# Side-chain replacements in a minibinder against a Bacillales phosphatase-domain protein

The target was a protein from Bacillales containing a tyrosine-specific protein phosphatase domain. Its site consisted mostly of loops, mixing acidic and nonpolar residues, together with part of a strand and a helix.

Target sequence: MNEKNYQALIDDRIFIGGVNDVPHAIEDEKIDVVYDLRAEVAASSSEISKHQPIVDDGEFQDESIRTGVKQIVQDYQDGKKIFFHCNTGRGRAGTMAVATLMELRLADSIEEAEAKVKMIRSEVNVKPQFKEALTRIYGK

Starting sequence of the 84-residue binder: MSLAERIDVREIEFGDETDGIIGALVGFLFDGKKYLASFQLTVDRETGEVLSIEKFFQSDPSLPLDPDSEMFQIIAETIIERLQ

Computed backbone of the complex, before any changes:
């Protein structure tokens, strides 16, 4: 199966998708670093994959998002090409995409950021608990 | 206050065992502030004994979570206790 189902959040720099998209993204886009956002995955991954877990709910959710977006933005500012994913690229990857746009000031509100992310990848679903977390982090 | 008293392990999320490997995501407080770290446990497939623990991620790189550190040892002991 040669289907590609990943999209550029930032043209030629930051890509999002599901775990099954990783091999194609690495080869085709020359990714420098992969962020695996899945929470409980045992670390068995390519040499360029980093575990950067996003917690779905609870008292450590905000810290997981803050830490992840800080690292992604640092790598972006360092000139790296980035792919980040969760299992299907819908919930946690969508949430991180919104946080990335907010952090880079490419959207003025969480609602605007989510709309932009959904235009890029329509299957994104930022669940209510993630939207509440983003509101706590960004105040918008 | 001892280091053990300054660390409060609040949550551990264990993944499924695969080929003797279990992932663990730990949410803990240190001096009241929230941190995350992830670990990979190697277990003996016959006995279930934890043979080793490796850190794979920490939310704040300034925390002393190298394998020789007291903080690592405290968290690792807690992981082993809660796995059982």
């Amino acid at each position: 199966m040669n289907e590609k189902n990943y999209q550029a959040l930032i043209d030629d720099r930051i890509f999002i998708g599901g775990v099954n998209d990783v091999p194609h993204a690495i080869e085709d886009e020359k990714i420098d670093v992969v962020y695996d956002l899945r929470a409980e995955v045992a670390a068995s991954s390519s040499e360029i994959s980093k575990h950067q877990p996003i917690v779905d709910d609870g008292e450590f959710q905000d810290e997981s998002i803050r830490t992840g977006v800080k690292q992604i933005v640092q790598d972006y500012q360092d000139g790296k090409k980035i792919f980040f994913h969760c299992n299907t690229g819908r919930g946690r990857a969508g949430t991180m995409a919104v946080a990335t746009l907010m952090e880079l000031r490419l959207a003025d509100s969480i609602e605007e950021a989510e709309a932009k992310v959904k235009m890029i990848r329509s299957e994104v679903n930022v669940k209510p608990q993630f939207k509440e977390a983003l509101t706590r982090i960004y105040g918008k | 206050m001892s280091l053990a008293e300054r660390i409060d392990v609040r949550e551990i999320e264990f993944g499924d065992e695969t080929d003797g490997i279990i992932g663990a995501l730990v949410g803990f407080l240190f001096d009241g502030k929230k941190y995350l770290a992830s670990f990979q446990l190697t277990v003996d497939r016959e006995t279930g004994e934890v043979l080793s623990i490796e850190k794979f991620f920490q939310s704040d790189p300034s925390l002393p979570l190298d394998p020789d550190s007291e903080m690592f040892q405290i968290i690792a002991e807690t992981i082993i206790e809660r796995l059982q």

On the target, the site ran from the Ala39 to Ala43 loop, across His51, Gln52 and Pro53, to the Val55 to Phe60 stretch and the helix bearing Glu63, Ser64 and Thr67. The binder faced it mainly with four strands. All structures and binding effects described here were computed, and none was measured. Each variant was built on the running best, initially the starting design, and compared with it.

1. R10L+E13V changed the binder's first strand, where Arg10 formed a salt bridge with target Glu59 and lay against Phe60, and binder Glu13 sat beside target Glu40. The calculation strongly disfavored the pair. No reliable binding arrangement emerged, so loss of the salt bridge was only a possible cause, and the replacements could not be judged separately.

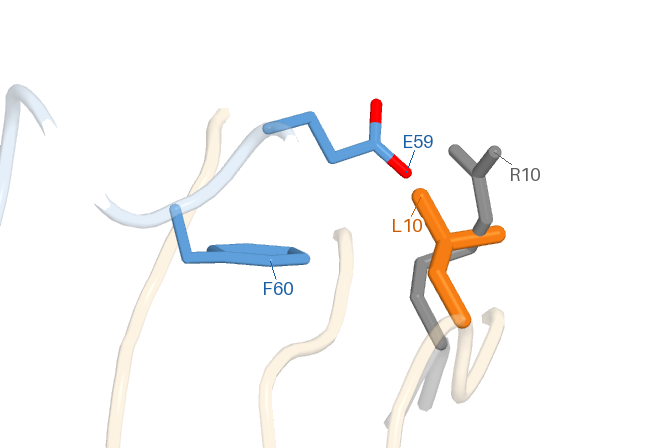
R10L beside target Glu59 and Phe60, with the old side chain gray, the new one orange and target residues blue. Dashes in these pictures mark polar contacts in a single prediction; the discussion ignores those that don't recur across predictions.

2. E13R reversed the charge of binder Glu13, the neighbor of target Glu40. The predicted effect was positive, and this became the running best. Arg13 formed a salt bridge with target Asp57 and a hydrogen bond to its backbone. Either these bonds or relief of repulsion between acidic side chains could have accounted for the gain.

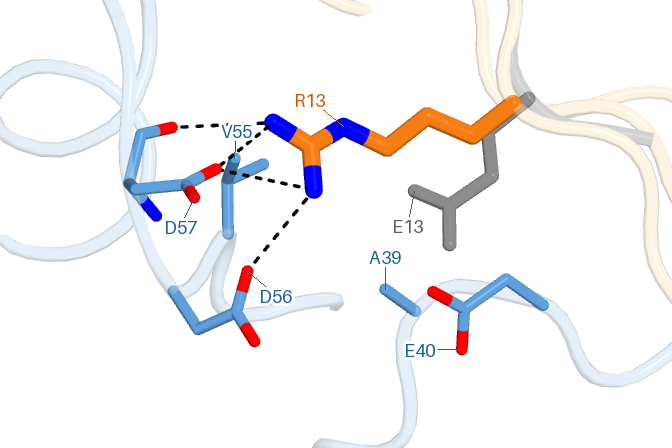
E13R with target Glu40, Val55, Asp56 and Asp57.

3. S59Q lengthened a binder loop residue that rested on target Thr67. The variant underperformed in silico. Gln59 kept that contact and added a hydrogen bond to target Glu63, so the contacts did not explain the decline.

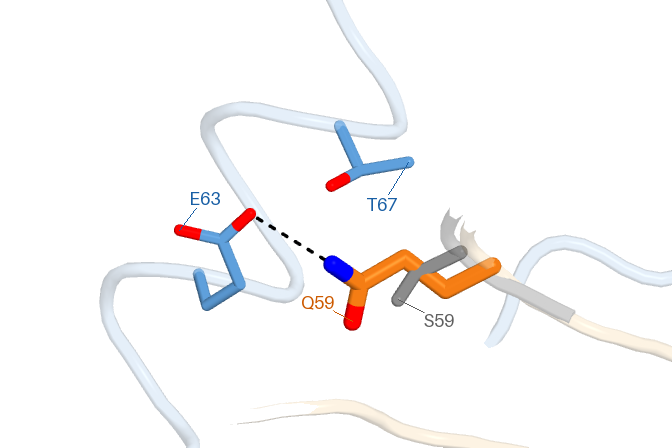
S59Q near target Glu63 and Thr67.

4. F28H replaced a phenylalanine in the binder's second strand that only grazed target Phe60. It was computed to be highly unfavorable. The binder could no longer be placed with confidence, suggesting that Phe28 supported the binder's own structure in a way the smaller, more polar histidine could not.

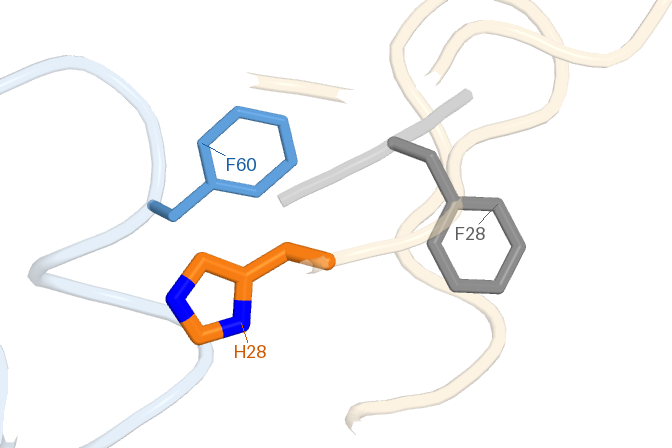
F28H laid onto the earlier design's pose, near target Phe60.

5. R10K+S38T altered binder Arg10, the salt-bridge partner of target Glu59, and binder Ser38, which hydrogen-bonded to target His51. Together they were expected to hurt. Thr38 kept its bond and reached target Pro53, while Lys10 lost the salt bridge despite retaining the charge. Arginine's reach and broad charged group may have mattered, although neither replacement was tested alone.

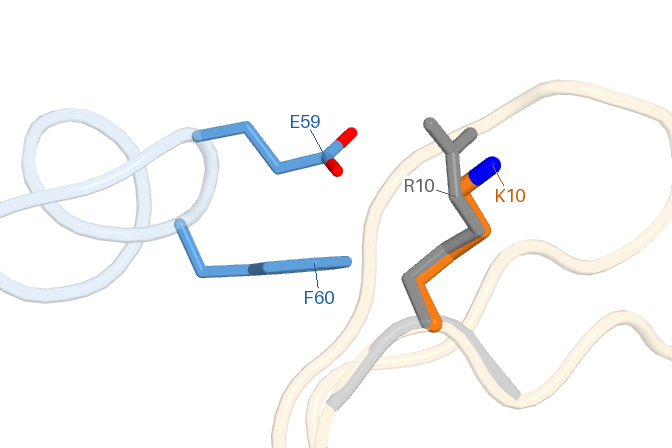
R10K beside target Glu59 and Phe60.

6. G15H added a side chain where the binder's first strand scarcely met target Glu40. The calculation favored it, and it was carried forward. His15 lay against target Glu40 and Val41 and hydrogen-bonded to the Glu40 backbone, while binder Glu17 gained contacts with target Val41 and Ala42. Fuller coverage of this loop probably helped, as may replacing a flexible glycine within a strand.

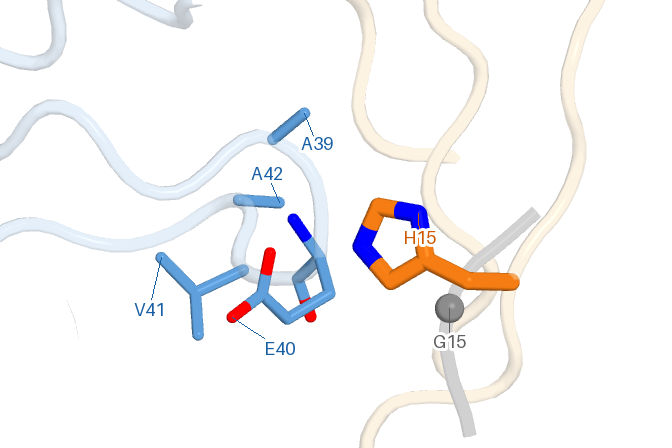
G15H with target Ala39, Glu40, Val41 and Ala42.

7. E17L+F56Y changed binder Glu17, which touched target Val41 and bonded to the Ala42 backbone, and binder Phe56, which lay on target Ala42, Ala43 and His51 from the fourth strand. The pair outperformed the running best in silico, and both replacements were kept. Leu17 retained the packing without the bond, and binder His15 also lost its hydrogen bond. However, binder Tyr56 and Gln40 gained bonds to the backbones of target Val41 and Ala43, respectively. The added hydroxyl, the better match of leucine to a nonpolar patch, or both could have been responsible.

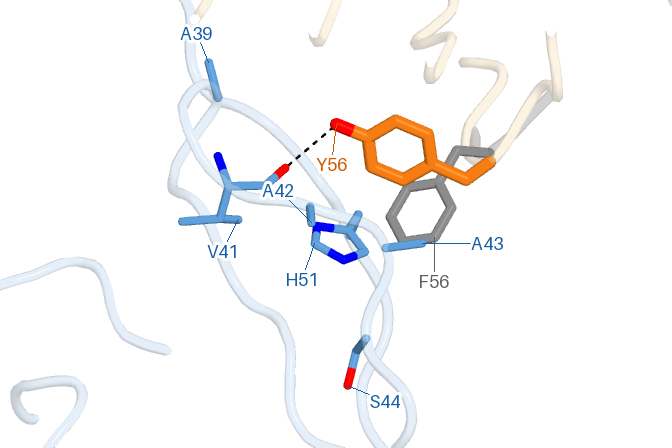
F56Y among target Val41, Ala42, Ala43 and His51.

8. F28Y added a hydroxyl to binder Phe28, at the fringe of target Phe60. The predicted effect was neutral, and the running best stood. Tyr28 made the same marginal contact, and its six-membered ring presumably preserved whatever support phenylalanine supplied.

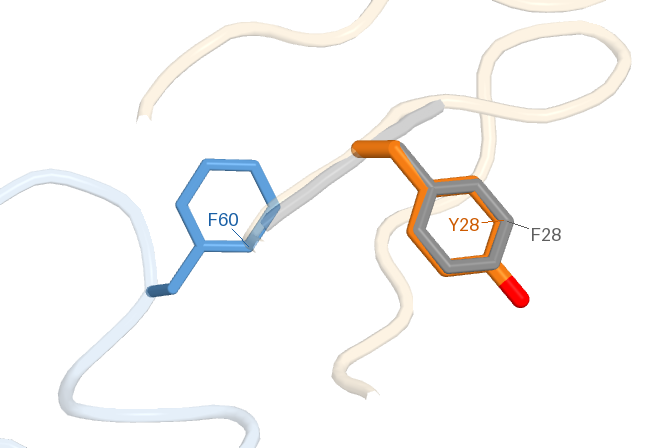
F28Y near target Phe60.

9. R10N+F28Y combined that replacement with shortening binder Arg10, which contacted target Glu59 and Phe60. This variant underperformed by a wide margin in silico. Asn10 offered Glu59 a hydrogen bond in place of the salt bridge, and binder Tyr56 lost its bond to target Val41. Since F28Y alone had been neutral, R10N was the likely cause, consistent with a need for a long, positive side chain here.

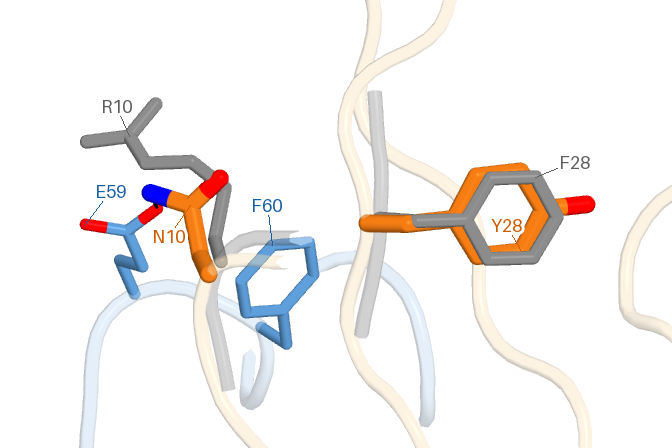
R10N+F28Y with target Glu59 and Phe60.

10. L17E+L29K put charges in place of two binder leucines, Leu17 on target Val41 and Ala42 and Leu29 on target Phe60. The predicted effect was negative. Glu17 recovered its backbone hydrogen bond, but Lys29 left Phe60 and hardly reached target Glu59. Losing nonpolar surface at either position could have been the cost.

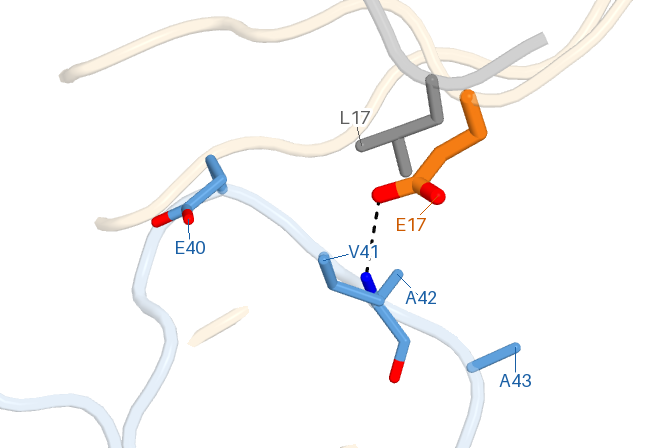
L17E along target Glu40, Val41, Ala42 and Ala43.

11. F57L removed a ring in the binder's fourth strand that spanned target His51, Gln52 and Pro53. It was expected to hurt greatly. Leu57 reached only Pro53, while binder Leu29 lost target Phe60 and binder Tyr56 lost its bond to target Val41 and its contact with Ala42. The ring therefore seemed to help seat the wider interface.

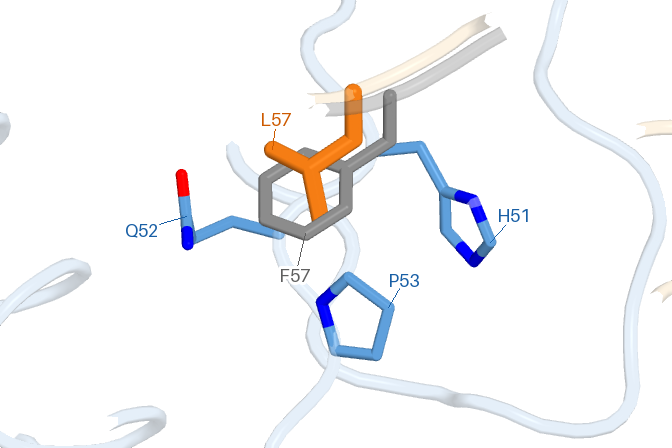
F57L facing target His51, Gln52 and Pro53.

12. F57S replaced the same binder ring, over target His51 to Pro53, with a small polar group. It was computed to be unfavorable, though less severely than leucine. Ser57 touched only His51 but hydrogen-bonded to it, and binder Tyr56 shifted its backbone bond from target Val41 to Ala43. These bonds may have partly offset the missing ring.

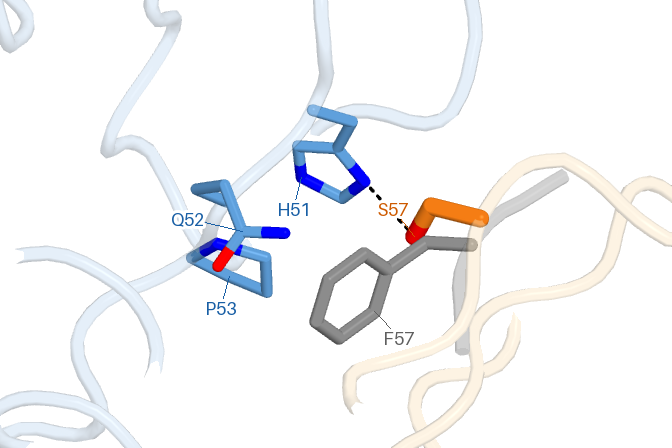
F57S facing target His51, Gln52 and Pro53.

13. L25I moved the branch point of a second-strand binder residue resting on target Pro53. The calculation disfavored it. Ile25 still touched Pro53, but binder Tyr56 lost its hold on target Val41 and Ala42. Branching next to the backbone may have changed how the sheet sat on the site.

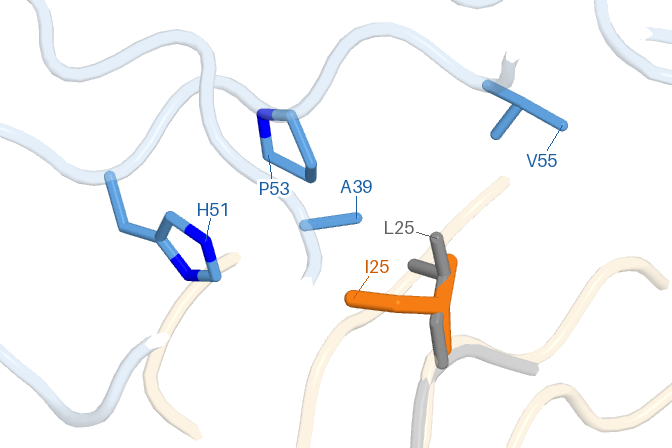
L25I with target Ala39, His51, Pro53 and Val55.

14. R13Q removed the charge that paired binder Arg13 with target Asp57. The computed outcome was essentially unchanged, and arginine stayed. Gln13 lost both bonds to Asp57 and merely brushed target Val55. The earlier gain from E13R thus probably came more from removing glutamate near an acidic surface than from making a salt bridge.

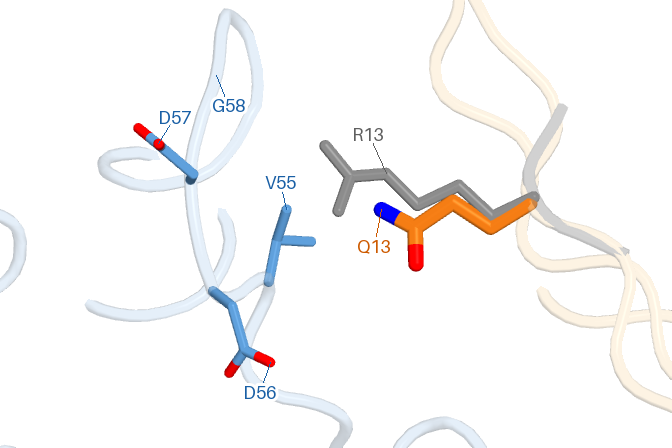
R13Q beside target Val55, Asp56, Asp57 and Gly58.

15. F28Q put a flexible amide in place of binder Phe28, which had little contact with target Phe60. The predicted effect was strongly negative. As with histidine, no dependable complex was obtained. Given the tolerance for tyrosine, the binder's fold probably relied on a large, mostly nonpolar ring here.

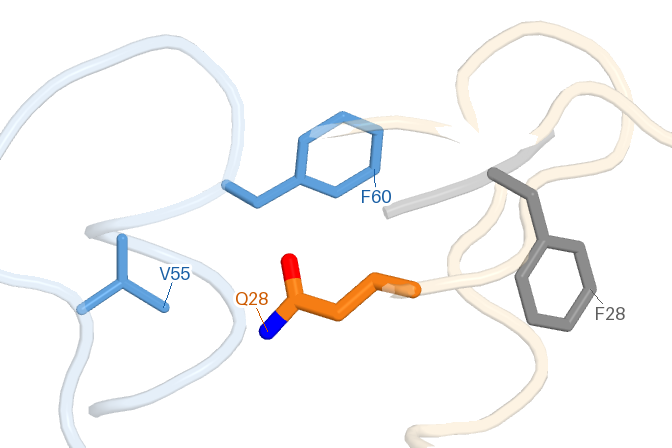
F28Q laid onto the earlier design's pose, near target Val55 and Phe60.

16. L29Y enlarged binder Leu29, which leaned on target Phe60. It was expected neither to help nor to hurt, and was not kept. Tyr29 preserved that contact and hydrogen-bonded to target Glu59. Covering Phe60 appeared sufficient, perhaps because the added bond only replaced one to water.

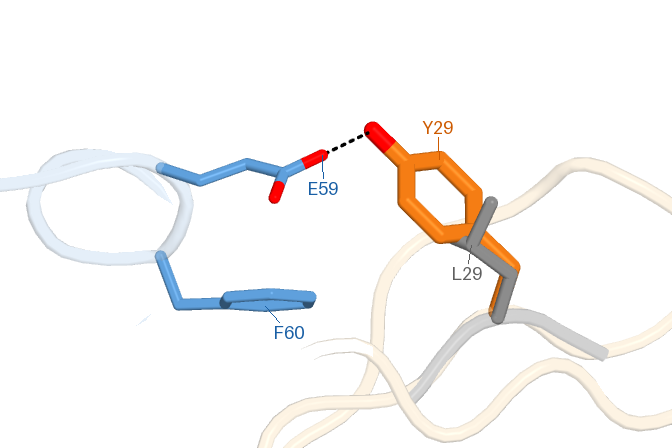
L29Y beside target Glu59 and Phe60.

17. H15S+K34P changed binder His15, on target Glu40, and third-strand Lys34, which bonded to the backbone of target Glu59 and touched Phe60 and Glu63. The pair was heavily disfavored by the calculation. Ser15 made only glancing contacts, and Pro34 retained just Phe60. Proline lacks a backbone NH and often distorts strands, making it a plausible cause, but its share was not isolated.

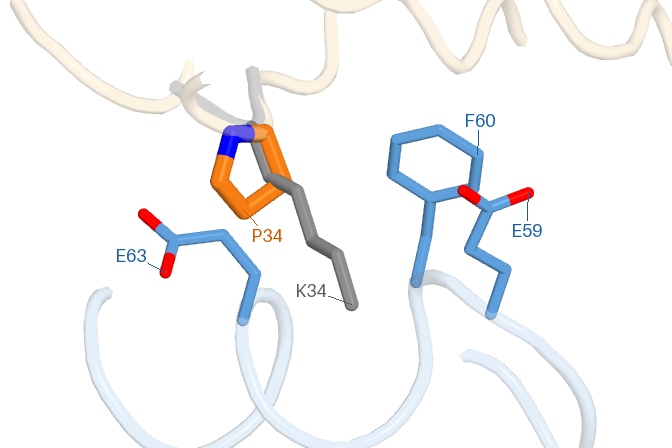
K34P with target Glu59, Phe60 and Glu63.

18. L25Y+K34R enlarged binder Leu25, on target Pro53, and binder Lys34, beside target Glu59, Phe60 and Glu63. The combination underperformed in silico. Tyr25 additionally reached target Ala39 and Val55, and Arg34 gained a salt bridge with Glu59, but binder Leu36 lost Val55. Crowding by tyrosine was possible, though the contacts gave no clear explanation.

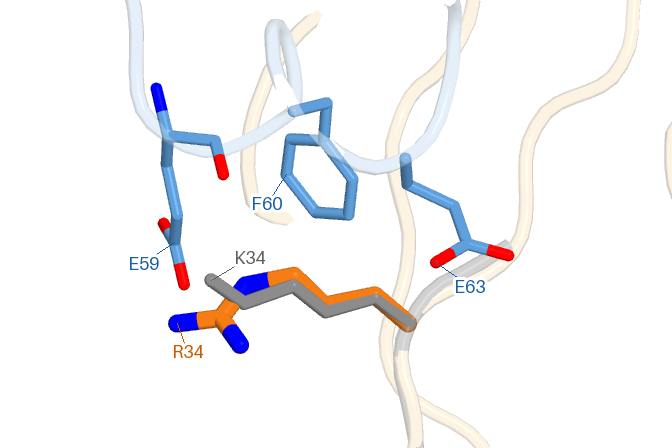
K34R with target Glu59, Phe60 and Glu63.

19. L36I reshaped a third-strand binder residue touching target Val55, Phe60 and Ser64. The calculation showed no real preference, so leucine remained. Ile36 traded Val55 for target Glu63, while binder Leu25 picked up target Val55 and Ala39, which may have balanced the change.

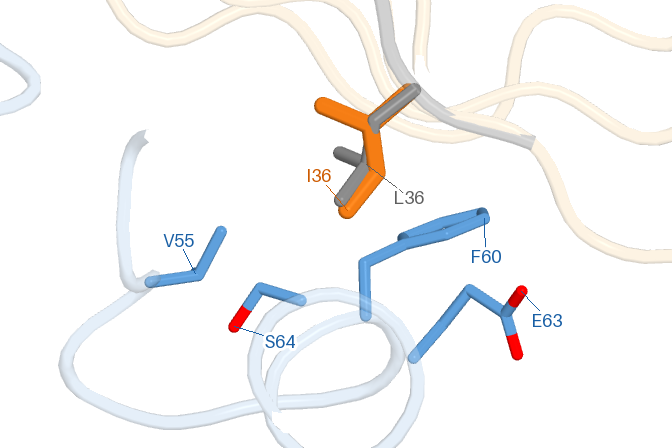
L36I among target Val55, Phe60, Glu63 and Ser64.

The best design overall carried E13R+G15H+E17L+F56Y. It far outperformed the starting design in silico, and its interface was predicted with confidence.

Final sequence: MSLAERIDVREIRFHDLTDGIIGALVGFLFDGKKYLASFQLTVDRETGEVLSIEKYFQSDPSLPLDPDSEMFQIIAETIIERLQ

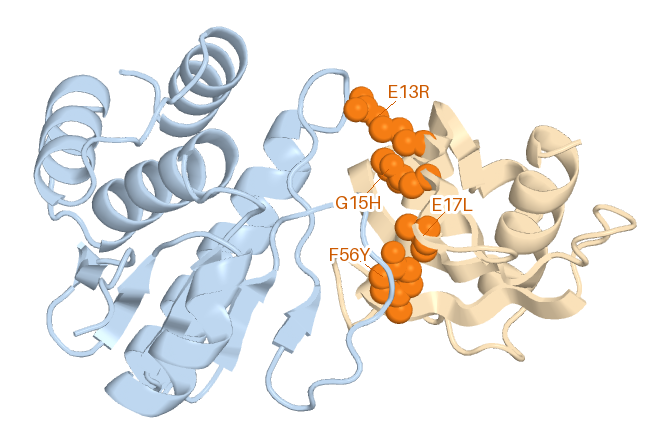
The whole final complex, with the target pale blue, the binder pale orange and the side chains that differ from the start as orange spheres.

Toward the target's acidic residues, the predictions favored binder Arg10 paired with target Glu59, and arginine or glutamine over glutamate at binder position 13. In the middle of the site they favored an aromatic Phe57 across target His51 to Pro53, with binder Leu25 also on Pro53. Around target Phe60, the binder tolerated leucine or tyrosine at 29 and leucine or isoleucine at 36, alongside Lys34. For the target's Glu40 to Ala43 loop, the preferred binder residues were His15 and the Leu17 and Tyr56 pair.

The predictions argued against replacing the ring at binder position 57, putting histidine or glutamine rather than phenylalanine or tyrosine at 28, and using isoleucine at 25 or glutamine at 59. Proline at 34 and lysine at 29 were also suspect, although each appeared only in a pair. Extra hydrogen bonds and salt bridges did not by themselves ensure better predicted binding.